Side-chain recognition between a minibinder and an anti-anti-sigma factor

The target is an anti-anti-sigma factor from Gammaproteobacteria, or possibly one domain of it.

Target sequence: MPSGHILFAVHNGTYVLKFTGEIRAPMCATLDNFLDKMFNDNQIAAILIDLTETEYIDSTALGLIAKTSVFLQMHNHRKPIILSTNPDISRILESMGFDQVFIILDCECHEECLNELPEIEPSEHEMMEKVIAAHRVLMGLSEQNQATFKSLVEALELEQQAQGEDKI

Starting minibinder sequence: RRRRGRLNAFEFRLIFFNQYIYMQARVKEAAEEAGASPEEVEEILEALREDFEEKLEKFLEAFKERNQ

Structure prediction before any mutation:
């Protein structure tokens, strides 16, 4: 399968996250770990999410990206910015209500000095926890999203409980 | 990263679900372009979800039987 990459830069309180290729659930620990560090930066003023080179993005990654809107709203009452030029990506963003919590721009931005996020390999248990949590964030964005993801989250939680009982 | 071989039910459910949400987004866009009201779109999406959930449960039952 084609690989995906997550790149970042920080300048004067502006965080840039750039996603290239196919972004899927196995990358969620890498992304979530970086988000935790970003959310502890008291000088953060703006977040830019560049999806202009994203070929595919799954719902787990979208849920983690949605955390940035929740955080920034609470932190300084601003919306993060998403750049998206691919109609298939823009469609999934709009269908999940991202246009209500992000400023979505159909343009490209030249970004310099991007660094790749350090890769983290999660355990199956950690991956399941992050997948479930990401989908709960999506559910919180709208009633339509709650209807879309409710049965998935319930099923994943049951699977998680079964694995925990077997391993404890 | 290397795959561990067989998909488990957790991974299969997630992959199959992601195919559904992309189809849902396309269906919603097509219905809106055809002039469906918000209420008509909601009815279409609900029917789509019910059909997907029924098919997913059948696929998962078959998947678990093959992997026992």
């Amino acid at each position: 399968m084609p690989s995906g990459h997550i790149l970042f830069a920080v300048h004067n309180g502006t965080y840039v996250l750039k996603f290239t290729g196919e972004i899927r659930a196995p990358m969620c620990a890498t992304l979530d770990n970086f988000l935790d560090k970003m959310f502890n930066d008291n000088q953060i003023a703006a977040i830019l999410i560049d999806l202009t080179e994203t070929e595919y993005i799954d719902s787990t990654a979208l849920g983690l990206i949605a955390k940035t809107s929740v955080f920034l709203q609470m932190h300084n009452h601003r919306k993060p910015i998403i750049l998206s030029t691919n109609p298939d990506i823009s469609r999934i963003l709009e269908s999940m209500g991202f246009d209500q919590v992000f400023i979505i721009l159909d343009c490209e931005c030249h970004e310099e000095c991007l660094n790749e996020l350090p890769e983290i390999e999660p355990s199956e248990h950690e991956m399941m926890e992050k997948v479930i949590a990401a989908h709960r964030v999506l559910m919180g964005l709208s009633e339509q999203n709650q209807a879309t993801f409710k049965s998935l989250v319930e099923a994943l939680e049951l699977e998680q409980q079964a694995q925990g009982e077997d391993k404890i | 990263r290397r795959r561990r071989g067989r998909l488990n039910a957790f991974e299969f459910r997630l992959i199959f679900f992601n195919q559904y949400i992309y189809m849902q987004a396309r269906v919603k866009e097509a219905a809106e372009e055809a002039g469906a009201s918000p209420e008509e779109v909601e009815e279409i999406l609900e029917a789509l979800r019910e059909d997907f959930e029924e098919k997913l449960e059948k696929f998962l039952e078959a998947f678990k039987e093959r992997n026992q």

All structures and effects on binding described here are computed predictions, not measurements.

1. Of the starting design and its Tyr22→Ile/Ala25→Trp/Arg26→Asp variant, the better predicted binder by far is the starting design, which remains the working design. Its Tyr22 lies against target Tyr56 and Ile92 and hydrogen-bonds to the target backbone at Ile57. Ala25 fits against target Arg91 and Ile92, and Arg26 forms a salt bridge with target Asp88. The variant cannot be placed reliably on the target. Losing the phenol ring, crowding a small site and reversing a charge could each contribute.

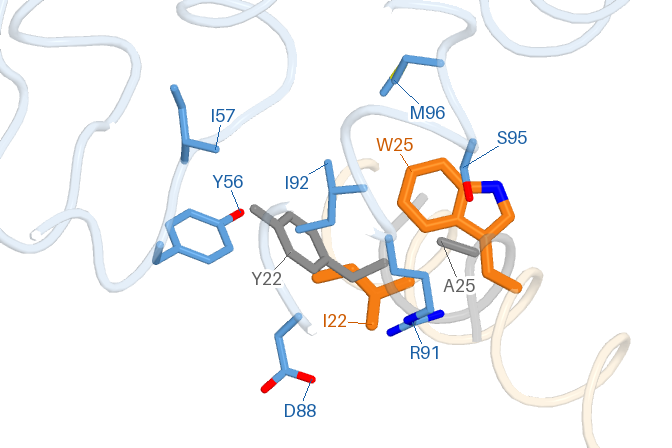
Tyr22→Ile and Ala25→Trp near target Tyr56, Ile57, Arg91 and Ile92, with old side chains gray, new ones orange and target residues blue. The close-ups each come from a single predicted structure, whose polar contacts are dashed; the text counts only contacts that most of the models share.

2. For this binder, Arg1→Ser/Tyr20→Phe is predicted to help binding, and both mutations enter the working design. Arg1, in the N-terminal loop, gives up a salt bridge with target Glu121, while position 20, on the first helix, has no stable target contact with either ring. Elsewhere, binder Ala9 comes to rest against target Glu159. The contacts at the mutated positions do not explain the gain.

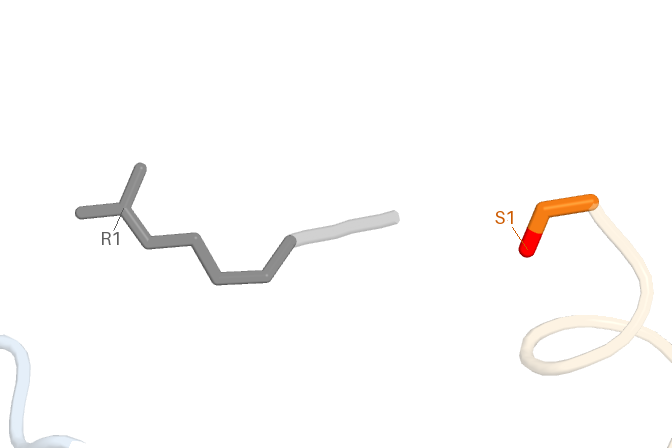
Arg1→Ser, with the old binder superposed on the new pose and no target residue near enough to draw.

3. With Phe10→Leu/Gln24→Arg, predicted affinity declines from that of the working design. Phe10 spreads across a largely hydrophobic patch formed by target Met128, Val131, Ile132, Leu156 and Glu159, whereas leucine reaches only Met128. Neighbouring binder residues Asn8 and Ala9 also lose their contacts with target Glu124 and Glu159, respectively. Position 24 merely grazes target Thr148 in either form, so the missing aromatic surface is the likelier cause.

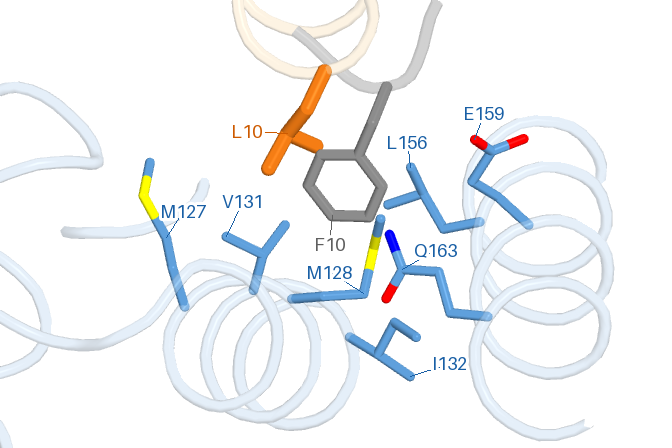
Phe10→Leu among target Met128, Val131, Ile132, Leu156 and Glu159.

4. Between the working design and its Ala9→Arg/Asn18→Arg variant, the prediction strongly favors the working design. There, Ala9 touches target Glu159, and Asn18 sits against target Asp58 while hydrogen-bonding to both the backbone and the side chain of target Ser59. No dependable arrangement emerges for the variant. Arginine might seem to suit these acidic neighbours, but it is probably too long to reproduce the close-range bonds of Asn18.

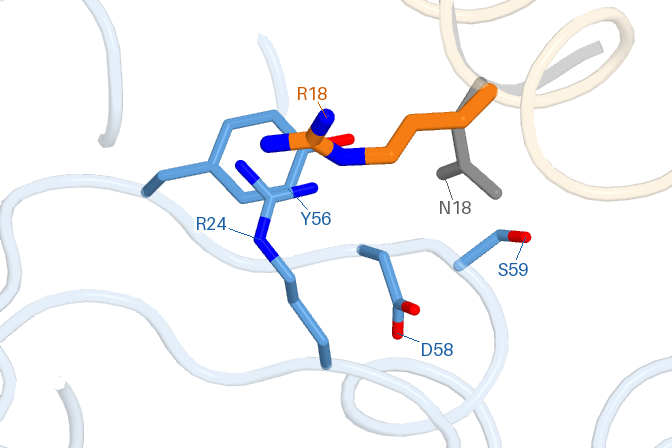
Asn18→Arg near target Arg24, Tyr56, Asp58 and Ser59, with the variant superposed on the earlier pose.

5. Leu14→Asn/Asn18→Leu is expected to hinder binding severely. The exchange puts a polar amide where Leu14 meets target Val131, and a hydrocarbon where Asn18 bonds to target Ser59. The binder adopts a different pose, with Asn14 against target Glu111 and Leu18 against target His11. Its composition is unchanged, which suggests that the original site depends on where the polar and nonpolar groups fall along the helix.

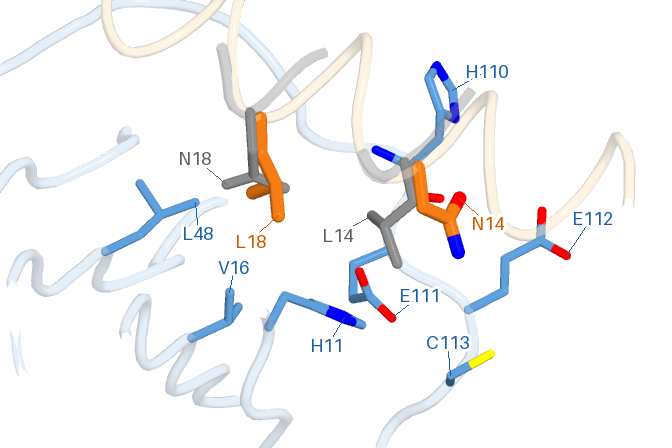
Leu14→Asn and Asn18→Leu near target His11, Val16 and Glu111, with the old binder superposed on the new pose.

6. Modelled affinity for Leu14→Ala/Glu53→Gln falls below that of the working design. Alanine no longer reaches target Val131, and binder Phe10, a helical turn away, loses target Ile132 and Glu159. On the second helix, Gln53 preserves the hydrogen bond that glutamate makes to target Ser151. The shortened side chain at 14 therefore seems the greater liability, and new contacts elsewhere with target Phe149 and Gln144 do not make up the difference.

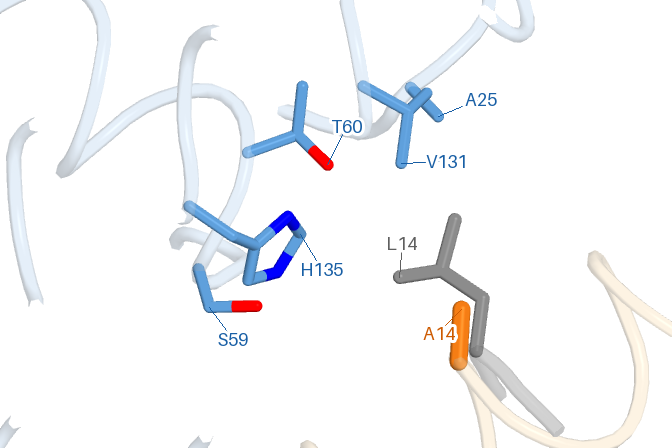
Leu14→Ala near target Ser59, Thr60, Val131 and His135.

7. Compared with the Phe10→Asp/Phe17→Lys/Glu57→Tyr variant, the working design is much the better predicted binder. Its Phe10 covers the patch around target Met128, and Phe17 lies against target Thr148, Phe149 and Leu152. The variant takes another pose, in which neither charged replacement finds a lasting partner. Position 57 has none before or after. The cost of burying charges against nonpolar surfaces is a plausible explanation.

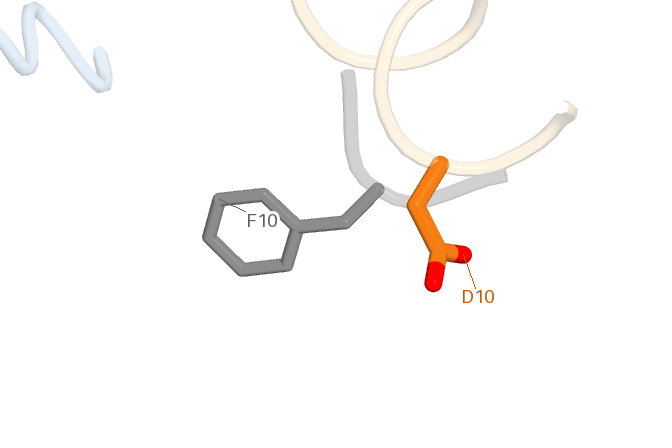
Phe10→Asp, with the old binder superposed on the new pose and no target residue near enough to draw.

8. For this binder, Ile21→Phe/Gln24→Lys/Glu57→Ser is computed to weaken binding greatly. Ile21 nestles among target Ser59, Ile92 and Met96, and phenylalanine keeps only the last two. Binder Phe17, Ala25 and Arg26 also lose their packing with target Thr148, Ile92 and Arg91, respectively. Position 24 still only brushes the target and 57 stays free, so the bulky ring may be levering the first helix out of its seat.

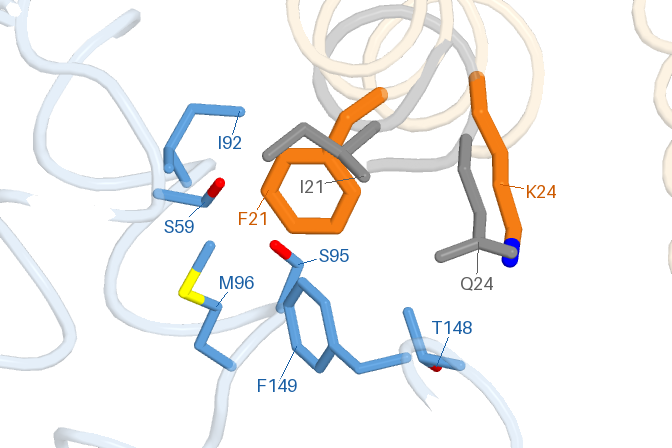
Ile21→Phe and Gln24→Lys near target Ser59, Ile92, Met96 and Thr148.

9. Arg3→Met/Ile21→His lowers predicted affinity relative to the working design. Met3 cannot keep the loop's salt bridge to target Glu124. His21 retains target Met96 and adds a hydrogen bond to target Ser95, but lets go of target Ser59 and Ile92. A polar ring may suit this site less well than an aliphatic chain, although the lost salt bridge could also account for the decline.

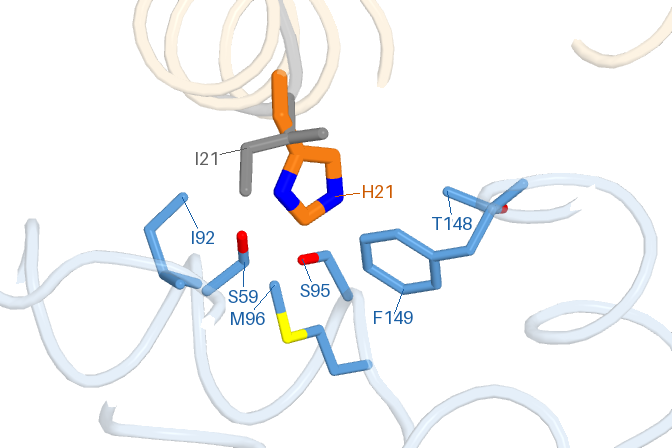
Ile21→His near target Ser59, Ile92, Ser95 and Met96.

10. Of the working design and its Glu29→Gln/Arg49→Pro variant, the working design is expected to bind far better. Gln29 still lies against target Arg91, but a hydrogen bond replaces the salt bridge. Pro49 abandons arginine's packing with target Ala147 and Thr148. Proline also lacks a backbone NH and may distort the second helix. Lost contacts at binder Arg13 and Ile21 are consistent with a disturbance that spreads beyond the mutated sites.

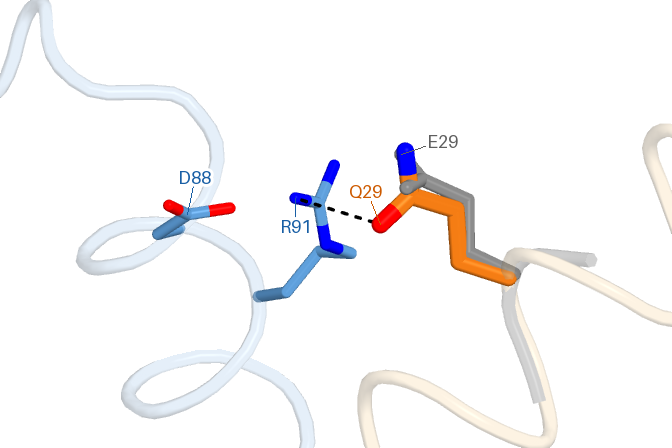
Glu29→Gln near target Asp88 and Arg91, with the old binder superposed on the new pose.

11. Tyr22→Arg/Arg49→Val/Glu57→Lys is predicted to impair binding sharply. The variant yields no trustworthy pose, so only the old contacts offer guidance. Arginine is probably a poor substitute for the Tyr22 ring against target Tyr56 and Ile92. Valine is much shorter than the Arg49 that reaches target Ala147 and Thr148, and it is less favorable in a helix. Glu57 has no steady target partner to lose.

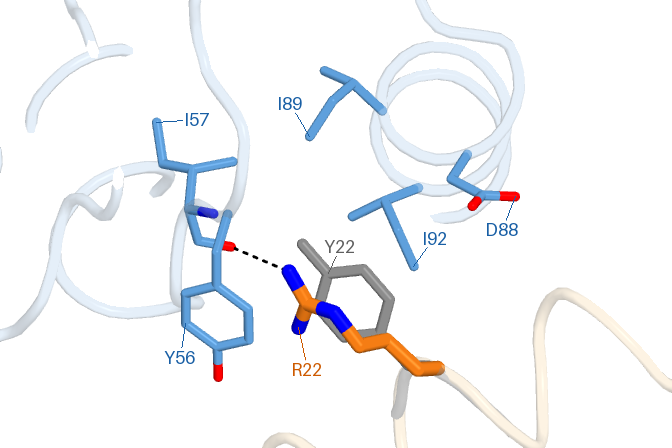
Tyr22→Arg near target Tyr56, Ile57, Asp88, Ile89 and Ile92.

12. For Arg26→Glu/Arg49→His, computed affinity drops from that of the working design. Glu26 turns a like-charge approach to target Arg91 into a salt bridge, but now sits close to the negative target Asp88, apparently trading one repulsion for another. His49 keeps target Thr148 but loses Ala147, and binder Ile21 parts from target Ser59. Either mutation could be responsible.

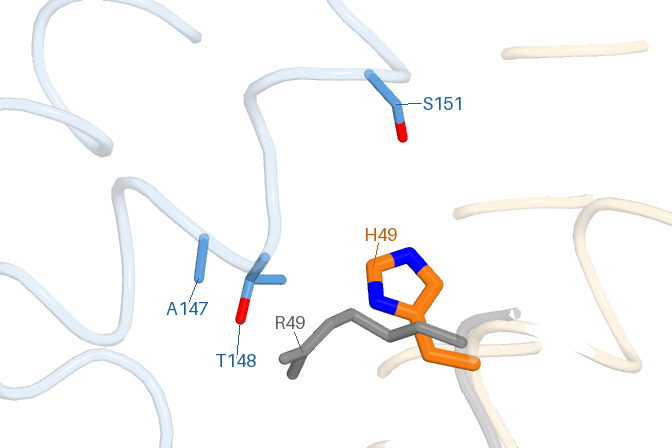
Arg49→His near target Ala147, Thr148 and Ser151.

13. Set against the Ala25→Trp/Arg26→Tyr/Leu45→Phe variant, the working design is the stronger predicted binder by a wide margin. Its Ala25 and Arg26 both lie against target Arg91, Ala25 also meets target Ile92, and Leu45 only skims target Gln144. As in design 1, a variant bearing Trp25 finds no convincing placement. The site may have no room for an indole, though both designs also alter position 26.

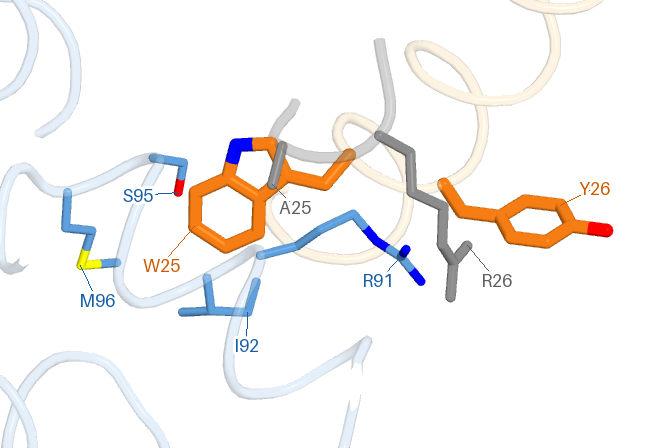
Ala25→Trp and Arg26→Tyr near target Arg91, Ile92, Ser95 and Met96.

14. For this binder, Asn18→Asp/Lys28→Met is predicted to be roughly binding-neutral, and the working design stays as it is. Aspartate has nearly the shape of asparagine and keeps the hydrogen bonds to target Ser59, despite bringing a like charge near target Asp58. Met28 exchanges a hydrogen bond with target Gln144 for packing against target Ser95. At position 18, hydrogen-bond geometry appears to matter more than neutrality.

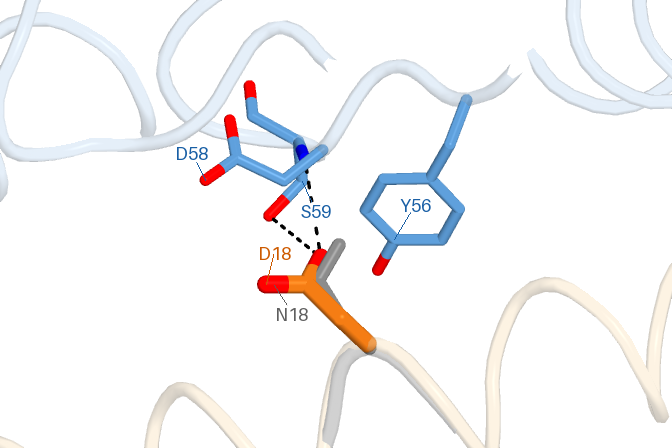
Asn18→Asp beside target Tyr56, Asp58 and Ser59.

15. With Asn18→Asp/Ile21→Leu/Glu42→Gln, predicted affinity improves over that of the working design, and all three mutations are carried forward. Asp18 again holds the bonds to target Ser59. Leu21 leaves isoleucine's partners, target Ser59, Ile92 and Met96, and leans on target Phe149. Gln42 drops faint contacts with target Gln144 and Ala147, while binder Arg49 leaves target Ala147 and gains hydrogen bonds to target Ser151 and the backbone of target Thr148. Since design 14 contains Asp18 and changes little, the repacking at 21 or the new Arg49 bonds may supply the gain, but no mutation is tested alone.

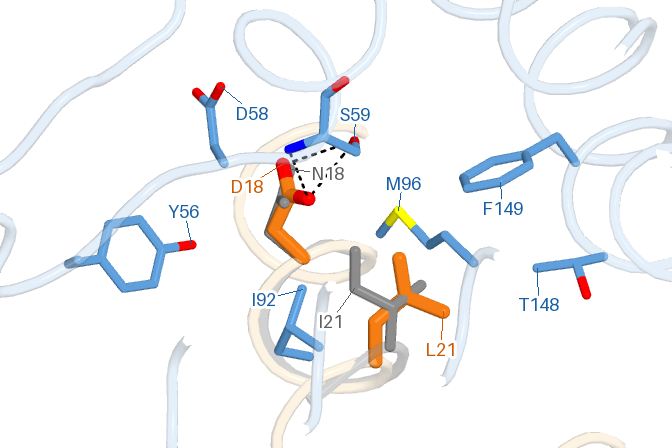
Asn18→Asp and Ile21→Leu near target Asp58, Ser59, Ile92, Met96 and Phe149.

16. Of the new working design and its Ser1→Phe/Asp18→Ser variant, the working design is modelled to bind far better. The variant has no well-defined position on the target. Ser1 has no stable contact to forfeit, which points to position 18, where serine may be too short to engage both the backbone and the hydroxyl of target Ser59. An effect of the hydrophobic N-terminus cannot be excluded.

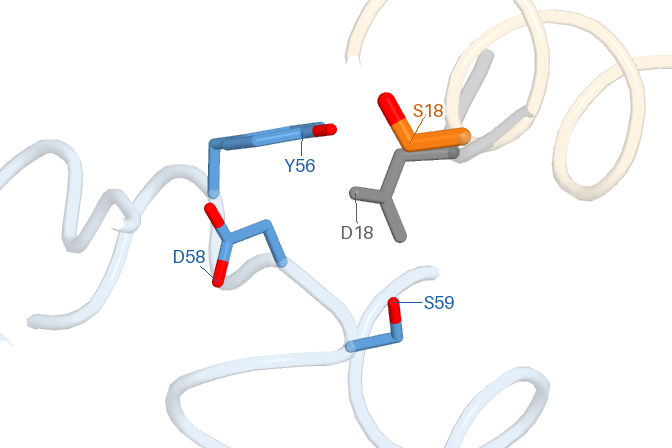
Asp18→Ser near target Tyr56, Asp58 and Ser59, with the variant superposed on the earlier pose.

17. Ser1→His/Arg13→Asn/Tyr22→Phe is expected to hinder binding greatly. Arg13 runs along target Ala155 and Leu156 and ends in a salt bridge with target Glu159, whereas the short, neutral asparagine scarcely reaches them. Phe22 preserves the ring contacts with target Tyr56 and Ile92, but without a hydroxyl it loses the bond to the target backbone at Ile57. Position 1 remains unengaged, so the damage probably arises at 13, 22 or both.

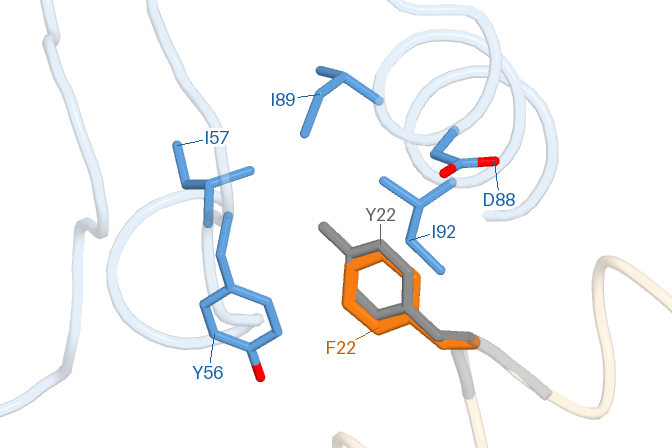
Tyr22→Phe near target Tyr56, Ile57 and Ile92.

The best design overall is design 15, which carries Arg1→Ser/Asn18→Asp/Tyr20→Phe/Ile21→Leu/Glu42→Gln. It is predicted to bind far better than the starting design, and its interface is modelled with confidence.

Final minibinder sequence: SRRRGRLNAFEFRLIFFDQFLYMQARVKEAAEEAGASPEEVQEILEALREDFEEKLEKFLEAFKERNQ

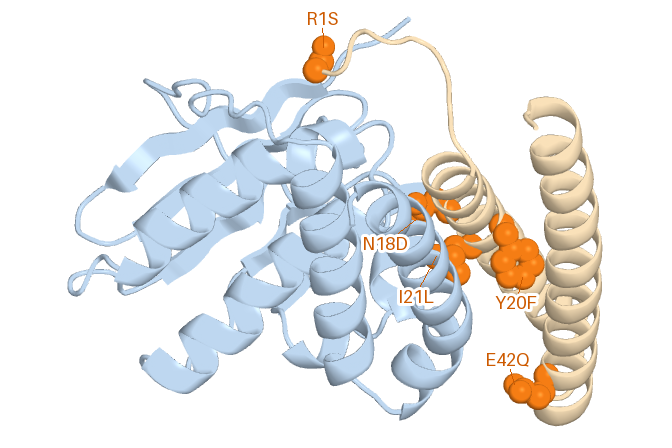
The final complex, with the target pale blue, the binder pale orange and side chains that differ from the start as orange spheres.

The predictions favor an interface carried mainly by the binder's first helix, although each positional preference is inferred from mutations made in combination. Its nonpolar face has aromatic rings at 10 and 17 for the target patches around Met128 and Phe149, leucine at 14 for target Val131, a medium aliphatic chain at 21 and a small residue at 25. Its polar anchors are aspartate or asparagine at 18 for target Ser59, tyrosine at 22 for the target backbone at Ile57, arginine at 13 for target Glu159 and glutamate at 29 for target Arg91. From the second helix, Arg49 and a hydrogen-bonding residue at 53 add support near target Thr148 and Ser151.

The predictions disfavor shrinking or charging the binder's hydrophobic anchors, placing rings at 21 or 25, departing from the asparagine-like shape at 18, and replacing Tyr22 or the arginines at 13 and 49.